An aspartate on the side of a helix stood out in this site on thiamine-phosphate synthase from a Gammaproteobacteria bacterium, with glutamates and exposed leucines around it. The binder was a nanobody, numbered here sequentially along its chain. All structures and binding effects described here were computed, not measured.

Target: MNLKGIYAITDDALLAERNIAEVIESVLQAGISMLQYRGKSGSKSLKLEQSSEILDLCQLYDVPLIINDDLPLCKTIGAHGIHLGDEDENLQEARLRLGNEAIIGVTCHSSLQAAIAAEEAGADYIAFGRFYPSKTKPEAPKAHIHILREAQAMLSVPIVAIGGINAENGAALITAGADMLAVVHSVFGTSEISANTKRLVDLFRP

Starting nanobody: QVQLVESGGGLVQAEGSLRLSCLVSGDVNWDGMKGWYRQAPGKQREFVARIGRSGSLLYADSVRGRFTISKDNSKKTLYLQMGSLQPEDTAVYYCRLIDEEIYWGQGTQVTVSS

Structure prediction before any mutation:
């Protein structure tokens, strides 16, 4: 599995007043490498419709769709994979239910030991964060950039970096060892979705 | 119980046409997203065309310009008009309706001979 590039993650609030199909297609056309559906609000039927619509678009662009947390939804729509949090000890169950071809990712926050354990348990990628603070929420530092170099030396699976990433600060994480940059707000929280997504994607060009 | 029944499949020569129908019955919200998918032997089921809740249309690149999806709300029937058929269009075609659940039909075979 060769996961490299921009990993866009949806946010219900940032998409609430937008045409989801148009937004997602703009992001896919800009050249992202992976997309996560993160549906926290709304009814079961709304989540089913949104994720199915997004999956159809992802298939047209040959981009994997990852479902956040919700194993039944992932299985039901036939998404390409699932992302599990550190509270979800369900990696083995997800593998059993989804099979060997499914992409399973795990949140490891700032713990290299958690990432090593997740890889040994069969994760296809691991995620570290949060690297940069949010403007709307002051936060203590959670992940030090050195963890990416250490993880690159110790792990065989792709490394995803997340938290406060934008086109100005993302290159440092790539240089430090991140294979993918996971982005929410810099993609979906702007009026210039296509242009800003392209700027992020261009961080991975030589 | 909700039931989706495809019909209109069969054997057709290349460059020919077929019209698939999917009759939806039972206690289901017809306004949901509806579409056609297909599965060729040895391959994964793939998207063909759909009508969104807002009426928006989406087609796979491989069928754009050749296939037309439509519906008849009074008959609760979804259609796929397939033109300029090629051997690579050979597959089992499934209709799908999303309401509070995902409903699939049993499928109808389309075989395009050269």
């Amino acid at each position: 599995m060769n996961l490299k590039g921009i990993y866009a993650i949806t946010d219900d609030a940032l998409l609430a007043e937008r045409n989801i199909a148009e937004v997602i297609e703009s992001v896919l056309q800009a050249g992202i490498s992976m997309l996560q559906y993160r549906g926290k609000s709304g009814s079961k039927s709304l989540k089913l419709e949104q994720s199915s619509e997004i999956l159809d678009l992802c298939q047209l662009y040959d981009v994997p769709l990852i479902i956040n947390d919700d194993l039944p939804l992932c299985k039901t729509i036939g998404a390409h994979g699932i992302h599990l949090g550190d509270e979800d000890e369900n990696l083995q169950e997800a593998r059993l239910r989804l099979g060997n071809e499914a992409i399973i990712g795990v949140t490891c926050h700032s713990s290299l030991q958690a990432a090593i354990a997740a890889e040994e348990a069969g994760a296809d990628y691991i995620a570290f964060g949060r690297f940069y603070p949010s403007k709307t929420k002051p936060e203590a530092p959670k992940a030090h950039i050195h963890i990416l170099r250490e993880a690159q030396a110790m792990l065989s699976v792709p490394i995803v970096a997340i938290g406060g990433i934008n086109a100005e600060n993302g290159a440092a994480l790539i240089t430090a060892g991140a294979d993918m940059l996971a982005v929410v707000h810099s993609v979906f929280g702007t009026s210039e979705i296509s242009a800003n997504t392209k700027r992020l994607v261009d961080l991975f060009r030589p | 119980q909700v039931q989706l029944v495809e019909s209109g499949g069969g054997l057709v020569q290349a460059e020919g046409s077929l019209r698939l129908s999917c009759l939806v019955s039972g206690d289901v919200n017809w306004d949901g997203m509806k579409g056609w998918y297909r599965q060729a032997p040895g391959k994964q089921r793939e998207f063909v065309a759909r009508i969104g809740r807002s009426g928006s249309l989406l087609y796979a690149d491989s069928v754009r310009g050749r296939f037309t999806i439509s519906k008849d709300n009074s008959k609760k029937t979804l259609y796929l008009q397939m033109g300029s058929l090629q051997p690579e269009d050979t597959a089992v075609y499934y209709c799908r309706l999303i309401d509070e659940e995902i409903y699939w039909g049993q499928g109808t075979q389309v075989t395009v001979s050269s």

That aspartate, the target's D56, formed a hydrogen bond with the nanobody's framework Y37 and a salt bridge with R96 in CDR3. In CDR2, R50 and R53 paired with the target's E53 and E49. The nanobody's M33, F47, L58, I98 and I102 supplied nonpolar contact. This sequence served as the initial working design.

The first design changed E to Y at position 100 and I to P at position 102, and was computed to be strongly unfavorable. In CDR3, I102 had rested against the target's L48, T76 and I77, while E100 only grazed the surface. No reliable binding arrangement emerged, perhaps because proline distorted the loop.

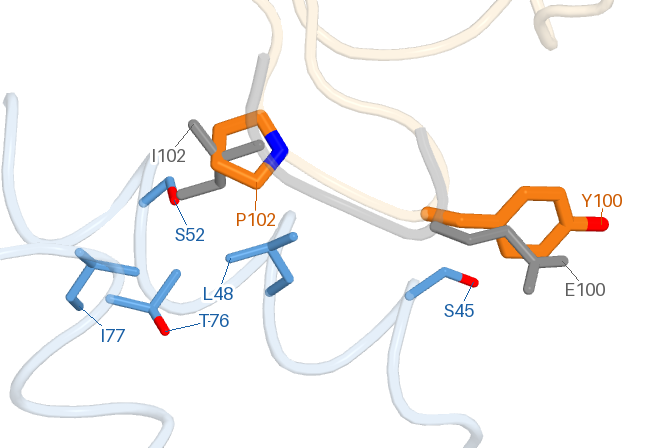
Mutations I102P and E100Y near target L48, T76 and I77, with old side chains gray, new ones orange and target residues blue. The close-ups each come from a single predicted structure, whose polar contacts are dashed; the text goes by what most predictions agree on, which may be fewer bonds.

Changing S to D at position 54 and I to E at position 102 made binding less likely, by the model, and left the complex uncertain. S54 in CDR2 had no lasting contact to lose, so a charge against the largely nonpolar patch at target L48 and I77 was the likelier cause.

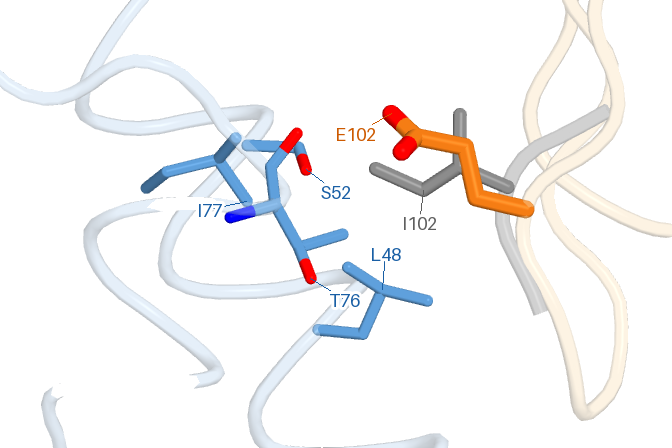
I102E beside target L48, T76 and I77.

R to K at position 50, with R to N at position 53, was computed to be highly unfavorable. Both salt bridges from CDR2, to target E53 and E49, were altered at once, and the nanobody could not be placed reliably. Lysine kept a positive charge, but asparagine could not form an ion pair.

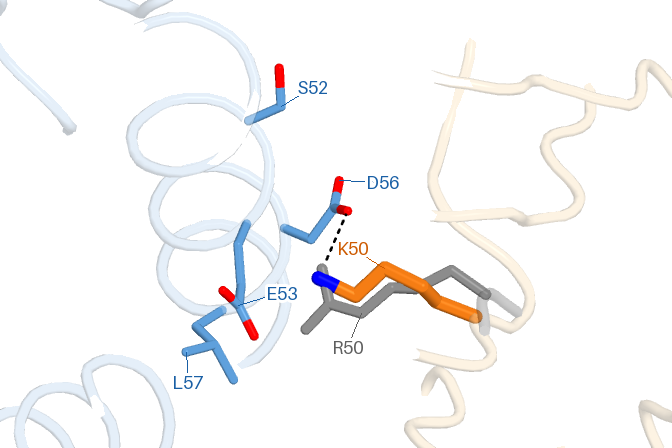
R50K near target E53 and D56.

A design with R to L at position 50 and E to W at position 101 was much less likely to bind, by the model. Leucine offered target E53 no polar partner, and tryptophan added bulk where CDR3 had only brushed L48. With no dependable complex, either could have been responsible.

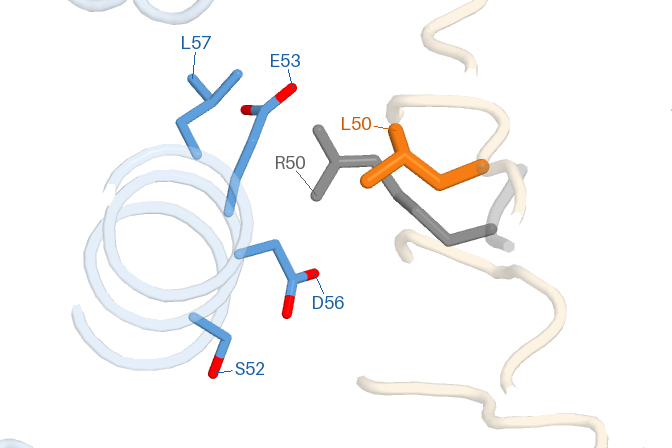
R50L near target S52, E53 and D56.

Next came I to V at position 98 and D to A at position 99, a pair computed to be favorable. V98 kept the contact with target L48 and added S52, although R50 lost its close fit against E53. Position 99 still only skimmed S45 and L48. The smaller valine may have seated CDR3 better, or removing a negative charge may have suited this acidic surface. This became the working design.

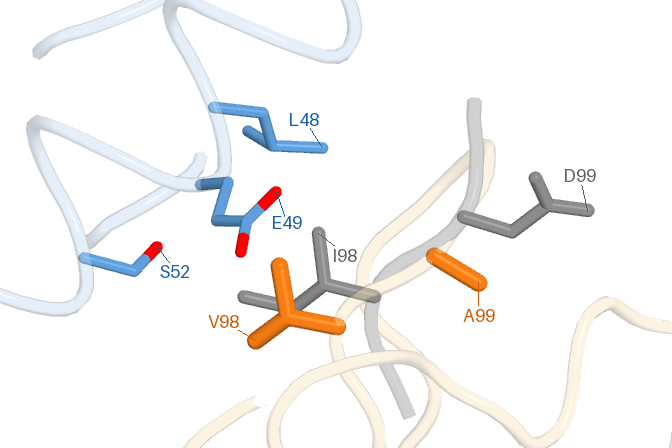
I98V and D99A with target L48, E49 and S52.

With N to D at position 29 and M to L at position 33, both in CDR1, the nanobody was more likely to bind, by the model. Position 29 had no consistent contact before or after, and L33 lay against target S52 and E53 as methionine had. The contacts did not explain the gain, though leucine's lower flexibility may have helped. Both mutations were carried forward.

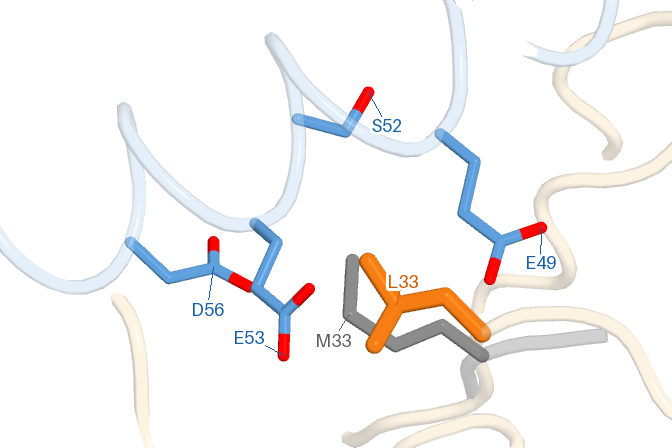
M33L beside target S52 and E53.

Changing A to D at position 99 and I to D at position 102 was computed to be very unfavorable, and gave no trustworthy complex. It restored a negative charge near target S45 and put another where isoleucine had covered L48 and I77. Burying a carboxylate against such side chains is usually costly.

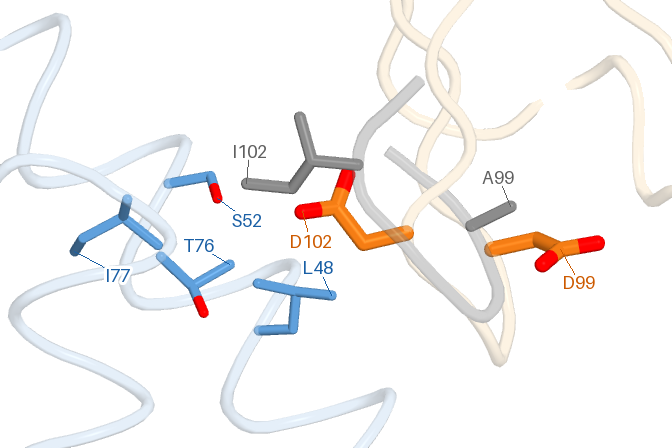
I102D and A99D near target L48, T76 and I77.

The design carrying R to K at position 53 and A to L at position 99 was far less likely to bind, by the model. K53 preserved the salt bridge to target E49, and L99 stayed marginal to the interface, while V98 lost a contact with E49. These small shifts hardly accounted for so large a drop.

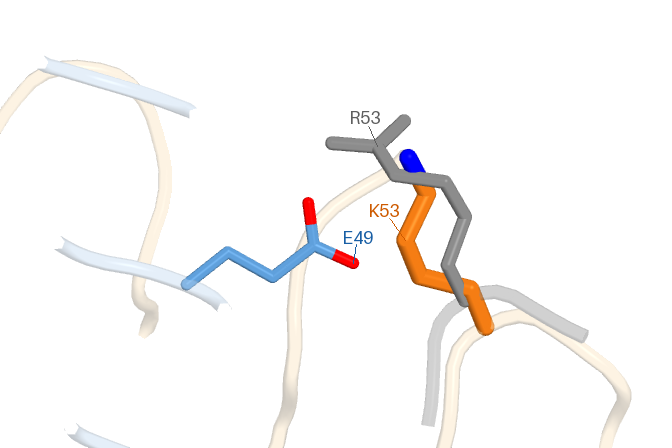
R53K with target E49.

R to N at position 50 and I to V at position 102 were together computed to be favorable. N50 traded the salt bridge with target E53 for a hydrogen bond to D56. V102 kept T76 but let go of L48 and I77. The added bond to the central aspartate may have outweighed those losses, though neither mutation was tested alone. The pair entered the working design.

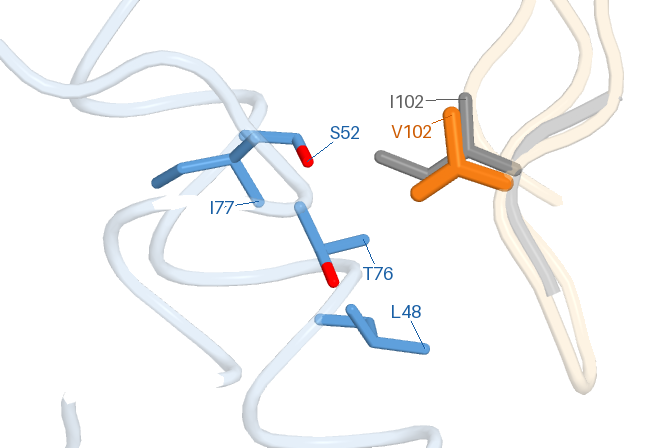
I102V near target L48, T76 and I77.

Changing G to N at position 52 and L to S at position 58 was computed to be about neutral. In CDR2, N52 gained a hydrogen bond to target E53, which glycine had scarcely reached. S58 gave up leucine's contacts with D56, L57 and L60, retaining only a light touch on L57. Gain and loss may have cancelled, and the working design stayed unchanged.

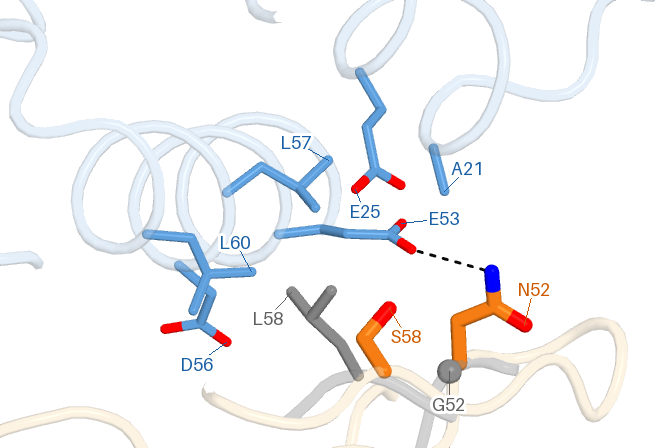
L58S and G52N with target E53, D56, L57 and L60.

L to W at position 58, with E to V at position 100, left the nanobody less likely to bind, by the model. Tryptophan kept target L57 and reached A21 and E25, but abandoned D56 and L60. V100 remained peripheral, while its neighbor E101 lost the salt bridge it had by then formed with target K44. The wider reach apparently did not repay these losses.

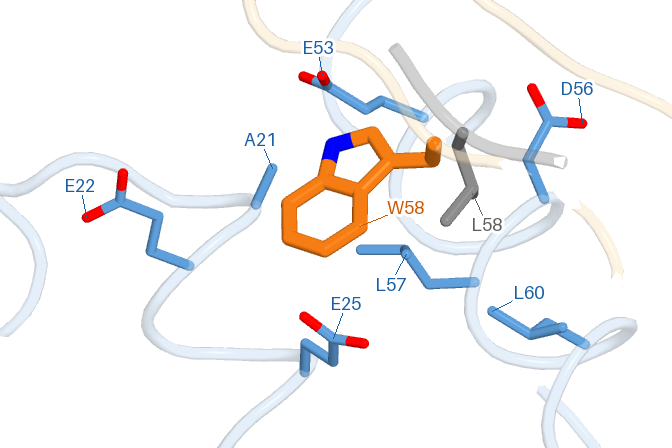
L58W among target A21, E25, D56, L57 and L60.

A design with L to K at position 33 and E to W at position 101 was computed to be strongly unfavorable, with no reliable placement. Lysine put a charge where leucine had fitted against target S52 and E53, and tryptophan removed the partner of K44. Either change could have unsettled the interface.

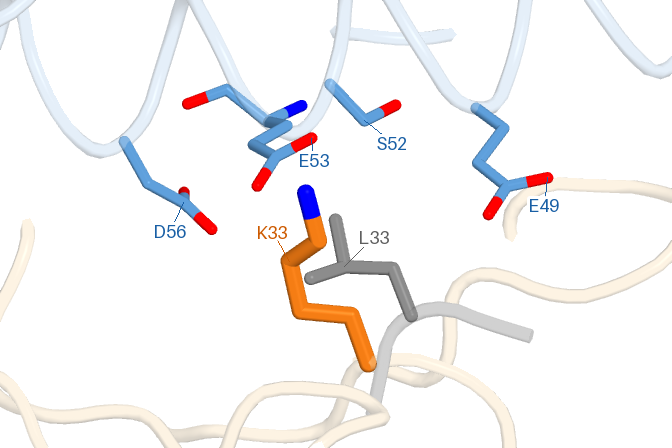
L33K near target S52 and E53.

By the model, L to W at position 33 and R to Q at position 53 made binding much less likely. The complex was again poorly defined. The large ring may have crowded target S52 and E53, and neutral glutamine could not keep the salt bridge to E49.

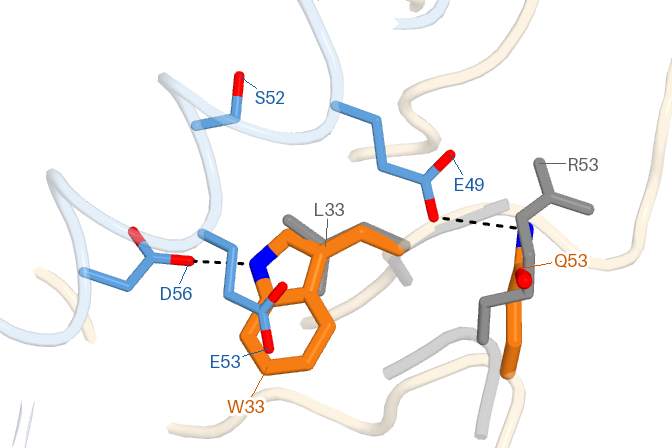
L33W and R53Q near target E49, S52 and E53.

Y to I at position 59 and V to N at position 98 were computed to be highly unfavorable, yielding no dependable structure. Y59 in CDR2 had only brushed target L60, whereas V98 had sat against L48, E49 and S52. A polar amide probably suited that enclosed spot poorly, though losing the tyrosine might also have affected the fold.

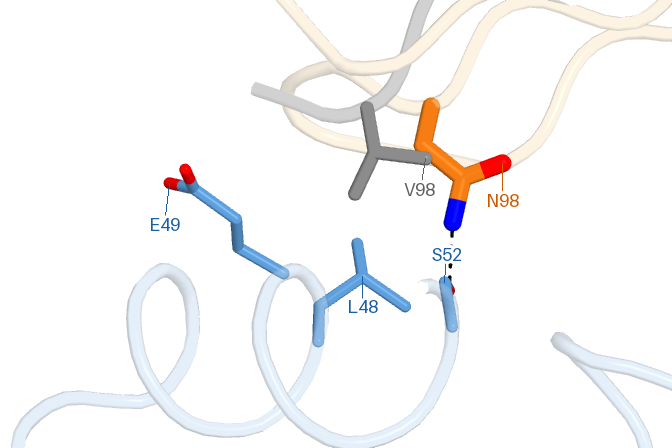
V98N near target L48, E49 and S52.

With R to N at position 53 and V to F at position 102, the design was far less likely to bind, by the model. F102 extended from target T76 to L48, S52 and I77, while the nanobody's F47 gained L60 and its S54 bonded to N19. However, N53 reduced the salt bridge with E49 to a hydrogen bond, E101 lost K44, and V98 lost S52. The added contact seemingly could not make up for the broken ion pairs.

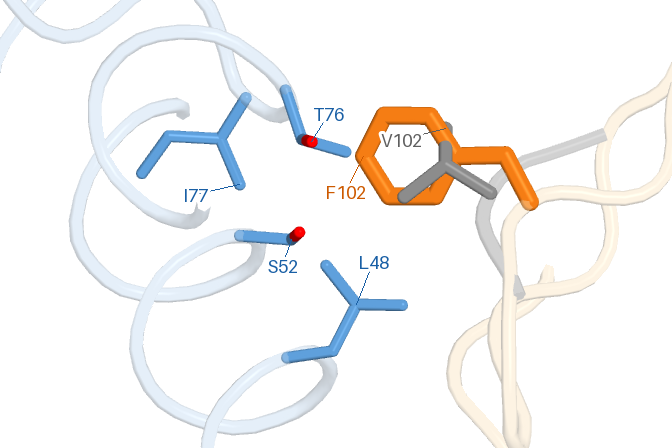
V102F with target L48, S52, T76 and I77.

The best design overall carried D29, L33, N50, V98, A99 and V102. It was far more likely to bind than the start, by the model, and its interface was predicted with confidence.

Final nanobody: QVQLVESGGGLVQAEGSLRLSCLVSGDVDWDGLKGWYRQAPGKQREFVANIGRSGSLLYADSVRGRFTISKDNSKKTLYLQMGSLQPEDTAVYYCRLVAEEVYWGQGTQVTVSS

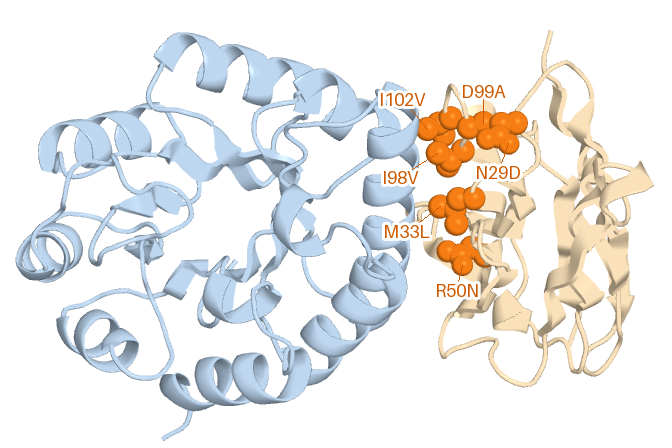
The whole final complex, with the target pale blue, the nanobody pale orange and side chains that differ from the start as orange spheres.

The predictions favored surrounding target D56 with polar partners, the nanobody's Y37, N50 and R96, with F47 alongside. They also favored flanking salt bridges, from R53 to target E49 and from E101 to target K44. Every design that replaced either residue fared much worse, even with lysine at 53, though each carried another mutation too.

Elsewhere, compact nonpolar side chains were preferred: L33 against target S52 and E53, V98 against L48, E49 and S52, V102 against T76, and L58 against D56, L57 and L60. On this paired evidence, the changes to avoid were acids or proline at 102, a polar residue at 98, lysine at 33, and large aromatics at 33, 58, 101 or 102.